# Mutating an antibody Fv against a viral ankyrin repeat domain protein

The target is an ankyrin repeat domain protein from unclassified viruses.

Target sequence, possibly a single domain: MSAVQAIDAKKPLTTWDCTLAAEKGDLDQLRRLIDQGCPHNESASCQAAWRGDLATLQYLQAQGCAWTESTSAFAVAGNHFEALKWLVSQGCPIGMTTLNEVMAQNNTEMTLWVRNRIRSALQ

Starting Fv, numbered sequentially along the heavy (H:) and light (L:) chains, with target residues left unprefixed below: VH: DVKLQESGGGSVKLGGSLKLSCVVSGFTSSFQYSSWVRQTPEKRLELVAVINQHGNDMYYPDNVKGRFTISRDNAENTLYLQMSSLKSEDTALYYCARSRDNLFILEYWGQGTSVTVSS VL: DIQLTQSPASLAVSLGQRATISCRASQSLSSTGRDYLHWYQHKPGQPPKLLIKYGSELVSGVPARFSGSGSGTDFTLNIHPVEEEDTATYYCQHALELPVTFGGGTKLEIK

All structures here are predicted, and the binding outcomes are computed from them rather than measured.

## 1. H:D57Y, L:L96W

The binder bearing H:D57Y and L:L96W is predicted to underperform the parent, meaning the best design so far. In CDR-H2, H:D57 hydrogen-bonds to T15, W16 and N41 and rests against W16. Tyrosine gives this up to lie against N41 and E42, with a hydrogen bond to E42. L:W96 in CDR-L3 keeps leucine's contacts with K24, so the heavy-chain mutation is the likelier cause.

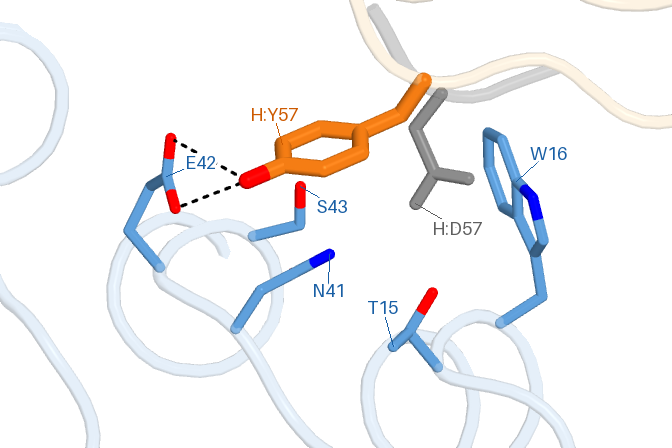
H:D57Y near T15, W16 and N41, with the old side chain gray, the new one orange and target residues blue. Here and below, any dashes link polar atoms that lie close in one sampled model; only those that persist from model to model count as bonds in the text.

## 2. H:L103R, L:E97R, L:L98S

Carrying H:L103R, L:E97R and L:L98S, the binder forms a predicted interaction far weaker than the parent's. In the parent, H:L103 of CDR-H3 sits against E23 and Q47, L:L98 covers W16 and L20, and L:E97 only grazes L20. The mutant cannot be placed reliably, so its contacts are unknown. Replacing both leucines with polar residues plausibly costs hydrophobic packing.

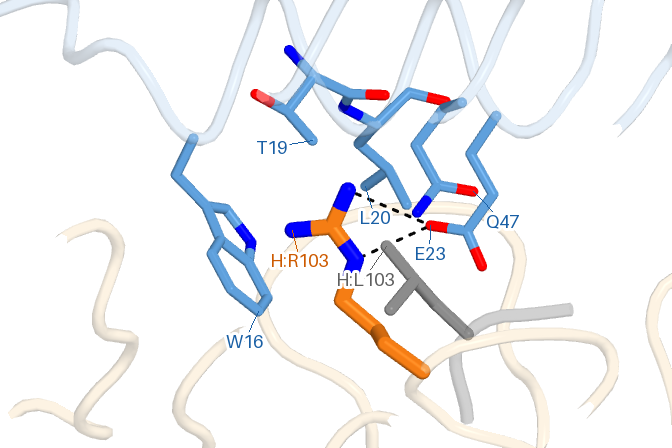
H:L103R with W16, L20, E23 and Q47.

## 3. H:R100I, H:N102I

Here H:R100I and H:N102I are examined, and they diminish predicted binding. Both lie in CDR-H3, where position 100 makes no consistent target contact with either side chain. H:N102 hydrogen-bonds to E23, whereas isoleucine only brushes E23 and W50. The bond from H:S29 to E101 also disappears. Lost polar contacts or an altered loop shape could be responsible.

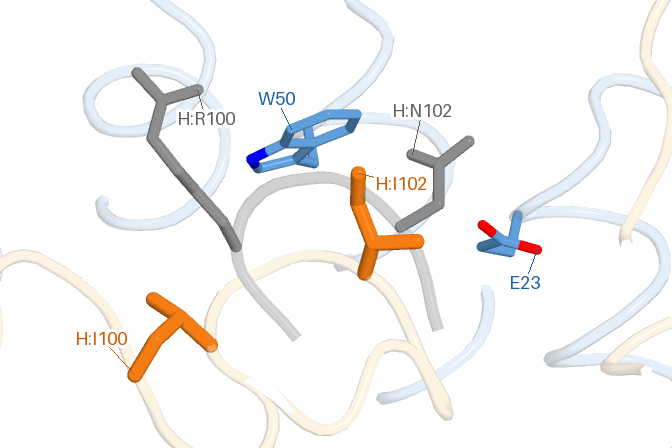
H:N102I and H:R100I with E23 and W50.

## 4. H:D57E, L:T32G

The binder bearing H:D57E and L:T32G falls short of the parent in prediction. Glutamate keeps the charge and still bonds to T15 and N41, but trades the W16 hydrogen bond for one to S43. In CDR-L1, glycine loses threonine's bond to the K24 backbone and its contact with D26. Either change could matter.

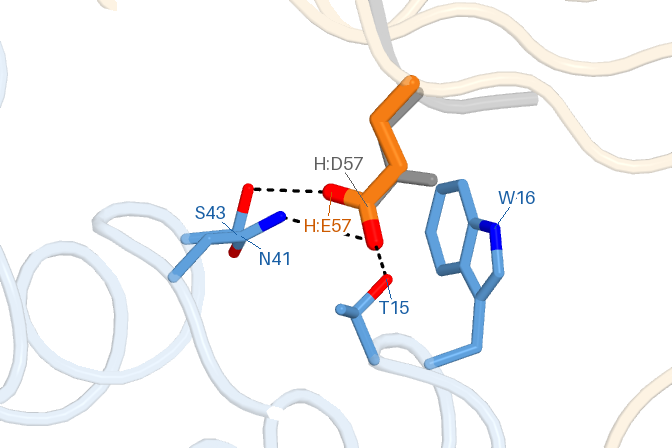
H:D57E with T15, W16, N41 and S43.

## 5. H:F31L, L:Y36W

With H:F31L and L:Y36W, the modelled interaction is stronger than the parent's. Leucine in CDR-H1 keeps phenylalanine's contacts with F74 and E101 and adds A73, suggesting that a branched side chain fits this helical surface better. Tryptophan in CDR-L1 lies against K24, as tyrosine did, offering the lysine a broader ring. The H:L103 backbone also gains a bond to E23. Credit cannot be divided, and both mutations pass into the new parent.

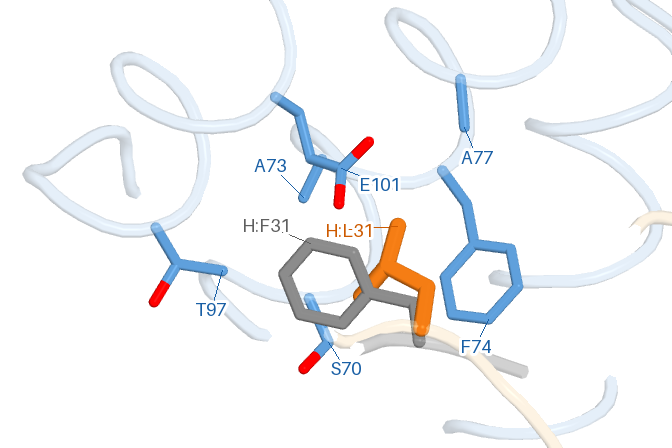
H:F31L with A73, F74 and E101.

## 6. H:L31F, H:L103F, L:T32S

This mutant combines the reversion H:L31F with H:L103F and L:T32S, and predicted binding drops sharply. The restored phenylalanine makes no consistent contact, leaving A73, F74 and E101. H:F103 holds E23 but loses Q47, while L:S32 only skims K24 and D26. Losses across separate loops suggest that the whole Fv sits differently, perhaps displaced by the new rings.

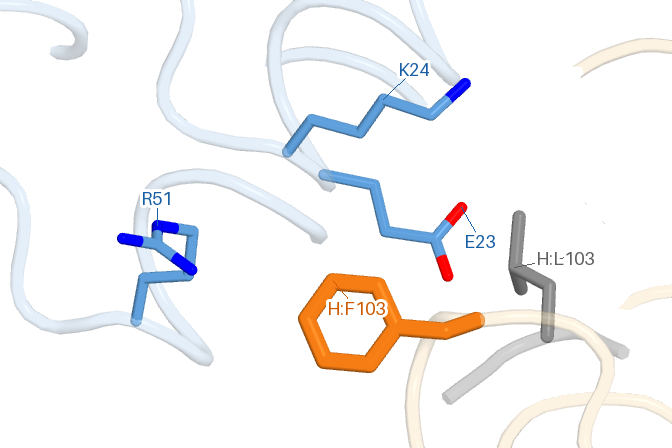
H:L103F with E23, K24 and R51, the old binder overlaid on the new pose.

## 7. H:Q53W, H:H54N, L:T32S

The binder bearing H:Q53W, H:H54N and L:T32S is predicted to outperform the parent. In CDR-H2, H:Q53 rests only on F74, whereas tryptophan spreads across E42, S43, C46, S70 and F74 and hydrogen-bonds to S70. Position 54, previously bonded to S70, now bonds to E42. L:S32 keeps the K24 backbone bond with less packing. The indole's wide coverage is the likeliest benefit, though it is not tested alone. All three mutations carry forward.

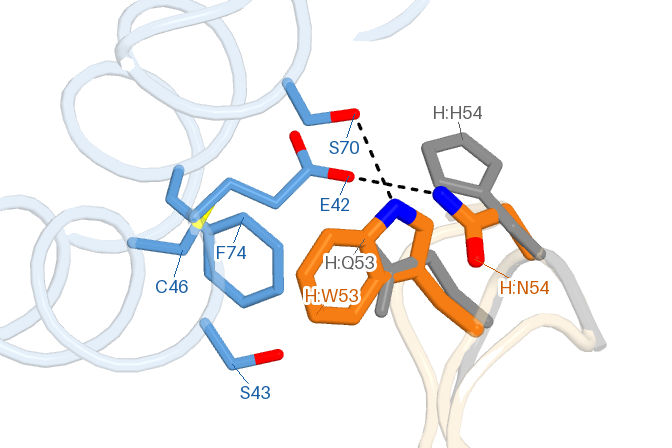
H:Q53W and H:H54N with E42, S43, C46, S70 and F74.

## 8. H:M58T, H:D101V, H:L103P

Carrying H:M58T, H:D101V and H:L103P, the binder forms a predicted interaction that roughly matches the parent's. Position 58 bonds to W16 through its backbone, which threonine preserves. H:V101 keeps aspartate's contact with W50, adding F74 and a backbone bond to Q47. Proline retains W16 but loses Q47 and E23, and has no backbone NH to donate. Gains and losses may cancel, and the parent is kept.

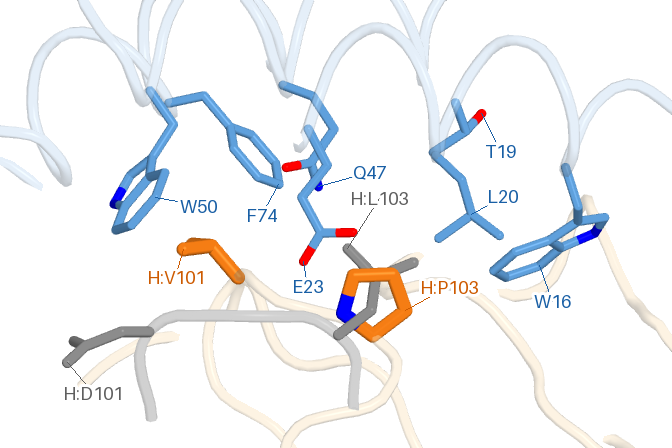
H:L103P and H:D101V with W16, E23, Q47, W50 and F74.

## 9. H:D57L, H:L103Y

Here H:D57L and H:L103Y are paired, and computed binding is diminished. H:L57 touches T15 and W16, but its nonpolar side chain cannot reproduce aspartate's hydrogen bonds. H:Y103 adds a bond to the E23 backbone yet leaves W16 and Q47, and H:N102 loses its E23 bond. As with phenylalanine, an aromatic ring seems ill-suited to position 103.

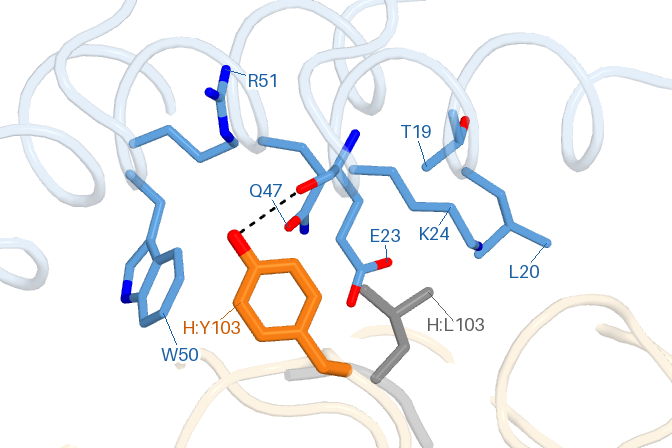
H:L103Y with L20, E23, Q47 and W50.

## 10. H:T28P, L:S31Y, L:L98F

The binder bearing H:T28P, L:S31Y and L:L98F is expected to underperform the parent. Position 28 in CDR-H1 merely grazes A104 either way. L:Y31 preserves serine's hydrogen bond to D26 and adds packing against K24 and D26. L:F98 still covers W16 and L20, but H:L103 loses W16 and Q47. The larger light-chain residues may crowd CDR-H3.

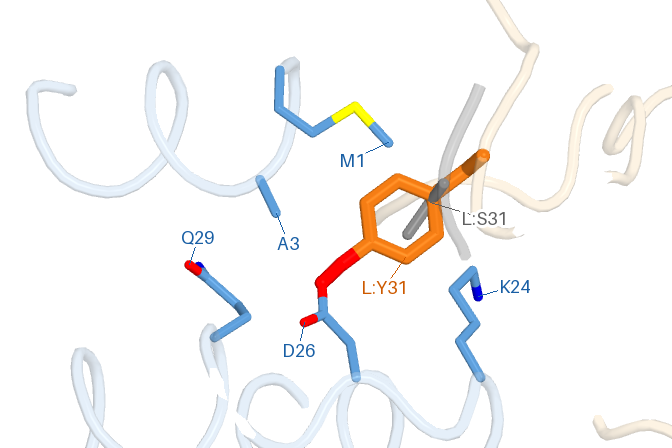
L:S31Y with K24, D26 and Q29.

## 11. H:N102T, H:L103P

With H:N102T and H:L103P, the modelled interaction is about as strong as the parent's. Threonine rests against E23 and W50 without asparagine's hydrogen bond. Proline touches W16 and E23 but drops Q47 and the backbone bond. Meanwhile, the H:D101 backbone bonds to Q47 and L:W36 reaches E23. The E23 hydrogen bonds thus appear replaceable. Neither mutation is retained.

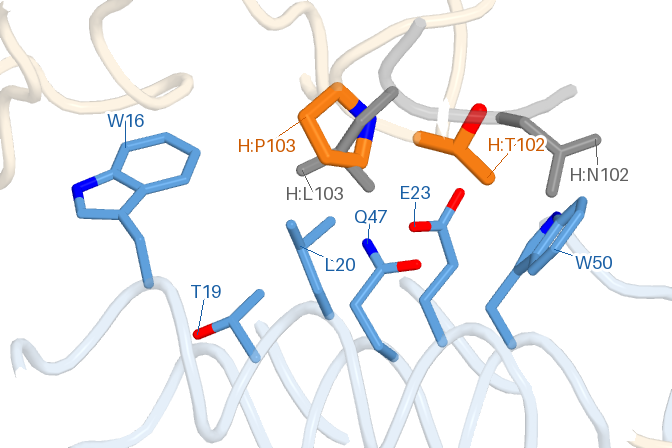
H:L103P and H:N102T with W16, E23, Q47 and W50.

## 12. H:T28I, H:N54R, H:D57Y

This mutant introduces H:T28I, H:N54R and H:D57Y, which lower predicted binding. Position 28 remains marginal beside A104. Arginine turns the hydrogen bond with E42 into a salt bridge, but H:Y57 touches only N41. Losing aspartate's bonds to T15, W16 and N41 probably outweighs the new charge pair.

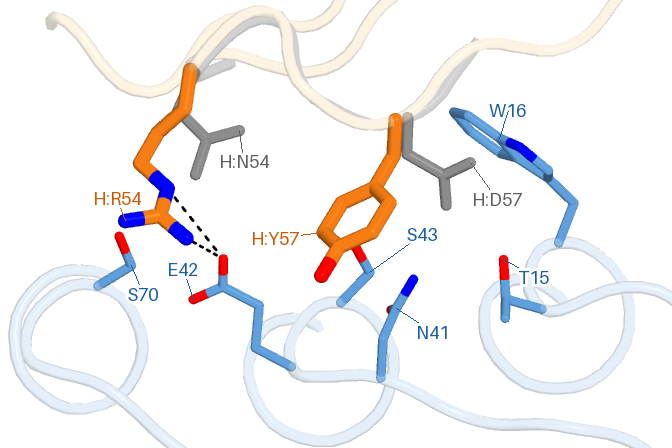
H:D57Y and H:N54R with T15, W16, N41 and E42.

## 13. H:D57N, L:L98I

The binder bearing H:D57N and L:L98I is predicted to trail the parent. Asparagine resembles aspartate in size, yet keeps only the T15 bond and the packing against W16. Nearby, H:W53 loses E42 and S43. L:I98 makes the same contacts as leucine, so the loss of the carboxylate, a better hydrogen-bond acceptor, is the likelier explanation.

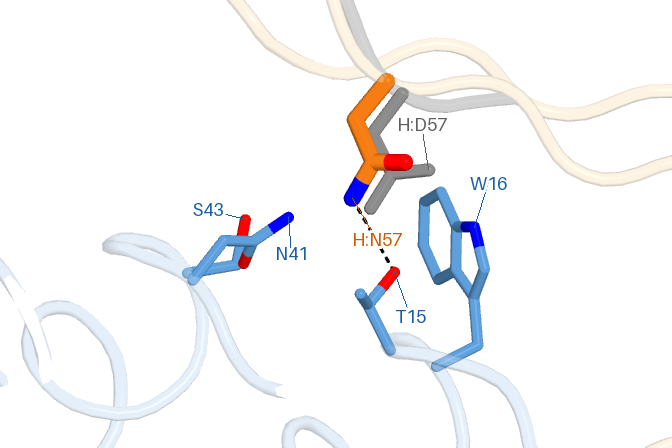
H:D57N with T15, W16, N41 and S43.

## 14. H:I51L, H:F104L, L:S32R

Carrying H:I51L, H:F104L and L:S32R, the binder forms a computed interaction on a par with the parent's. H:L51 loses isoleucine's faint touch on W16, and H:L104 no longer reaches L20. L:R32 exchanges the K24 backbone bond for packing against G25 and D26, without a salt bridge. These positions appear tolerant, at least in combination, and the parent stays.

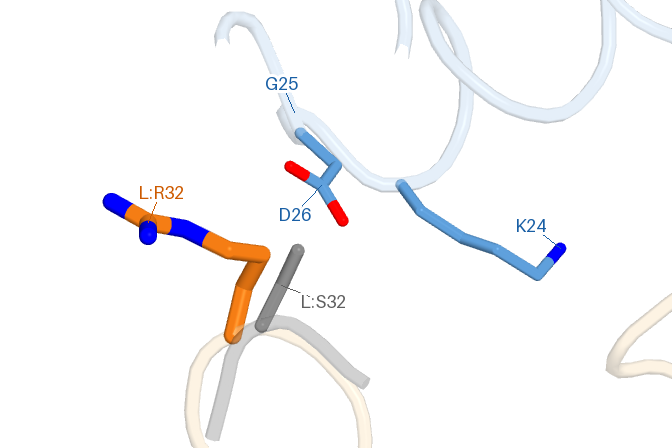
L:S32R with K24, G25 and D26.

## 15. H:L103R, L:S31K, L:L98M

Here H:L103R, L:S31K and L:L98M are examined, and they weaken predicted binding. H:R103 keeps E23 and reaches W50, but forms no salt bridge and leaves W16 and Q47. L:K31 converts serine's D26 hydrogen bond into a salt bridge. L:M98 retains W16 and L20 and adds a backbone bond to K11. These gains apparently do not offset the disturbance, which also costs the H:N102 bond to E23 and the H:W53 contact with E42.

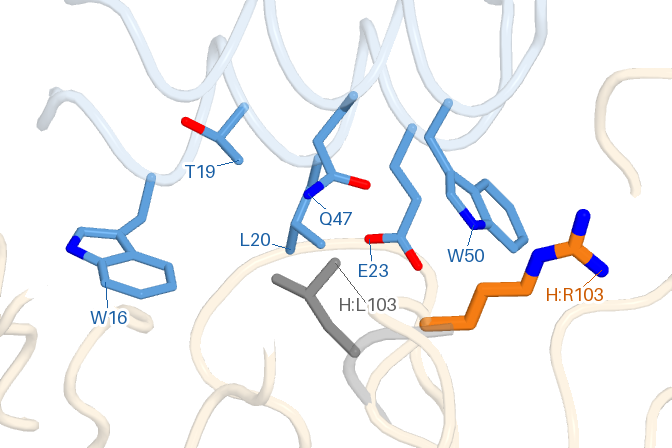
H:L103R with W16, E23, Q47 and W50.

## The best design and what the target favors

Mutant 7 is the best overall and is predicted to bind better than the starting Fv. It carries H:F31L, H:Q53W, H:H54N, L:T32S and L:Y36W.

Final sequence: VH: DVKLQESGGGSVKLGGSLKLSCVVSGFTSSLQYSSWVRQTPEKRLELVAVINWNGNDMYYPDNVKGRFTISRDNAENTLYLQMSSLKSEDTALYYCARSRDNLFILEYWGQGTSVTVSS VL: DIQLTQSPASLAVSLGQRATISCRASQSLSSSGRDWLHWYQHKPGQPPKLLIKYGSELVSGVPARFSGSGSGTDFTLNIHPVEEEDTATYYCQHALELPVTFGGGTKLEIK

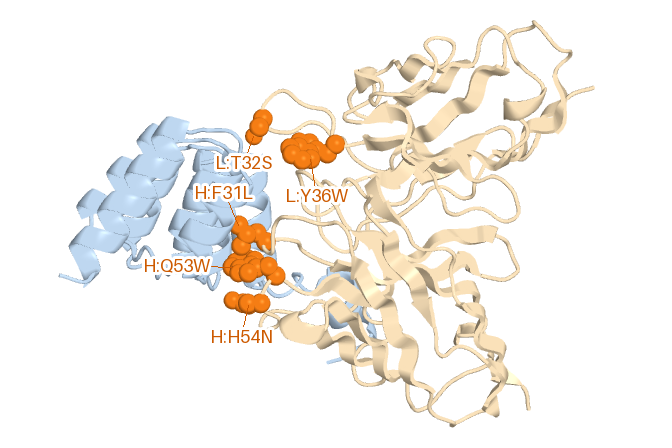
The final complex, with the target pale blue, the binder pale orange and side chains that differ from the start as orange spheres.

Every mutant changes several residues, so preferences at single positions are inferences. The predictions favor surrounding W16 with aromatic and aliphatic side chains: H:Y33, H:V50, H:Y59, H:L103 and L:L98. Beside them, the short carboxylate of H:D57 bonds to T15, W16 and N41. Every mutant replacing H:D57 or L:L98 has weaker predicted binding, with clearer structural reasons at H:D57.

Around F74, the models favor leucine at H:31 and a broad tryptophan at H:53, with asparagine at H:54 bonding to E42. At K24 and D26, they favor tryptophan at L:36 and a small polar residue at L:31, while L:32 accepts serine or arginine.

H:103 appears to need a compact nonpolar residue that touches W16, either leucine or proline. The predictions argue against aromatics or arginine there, and against giving up established packing and hydrogen bonds for a new salt bridge at E42 or D26.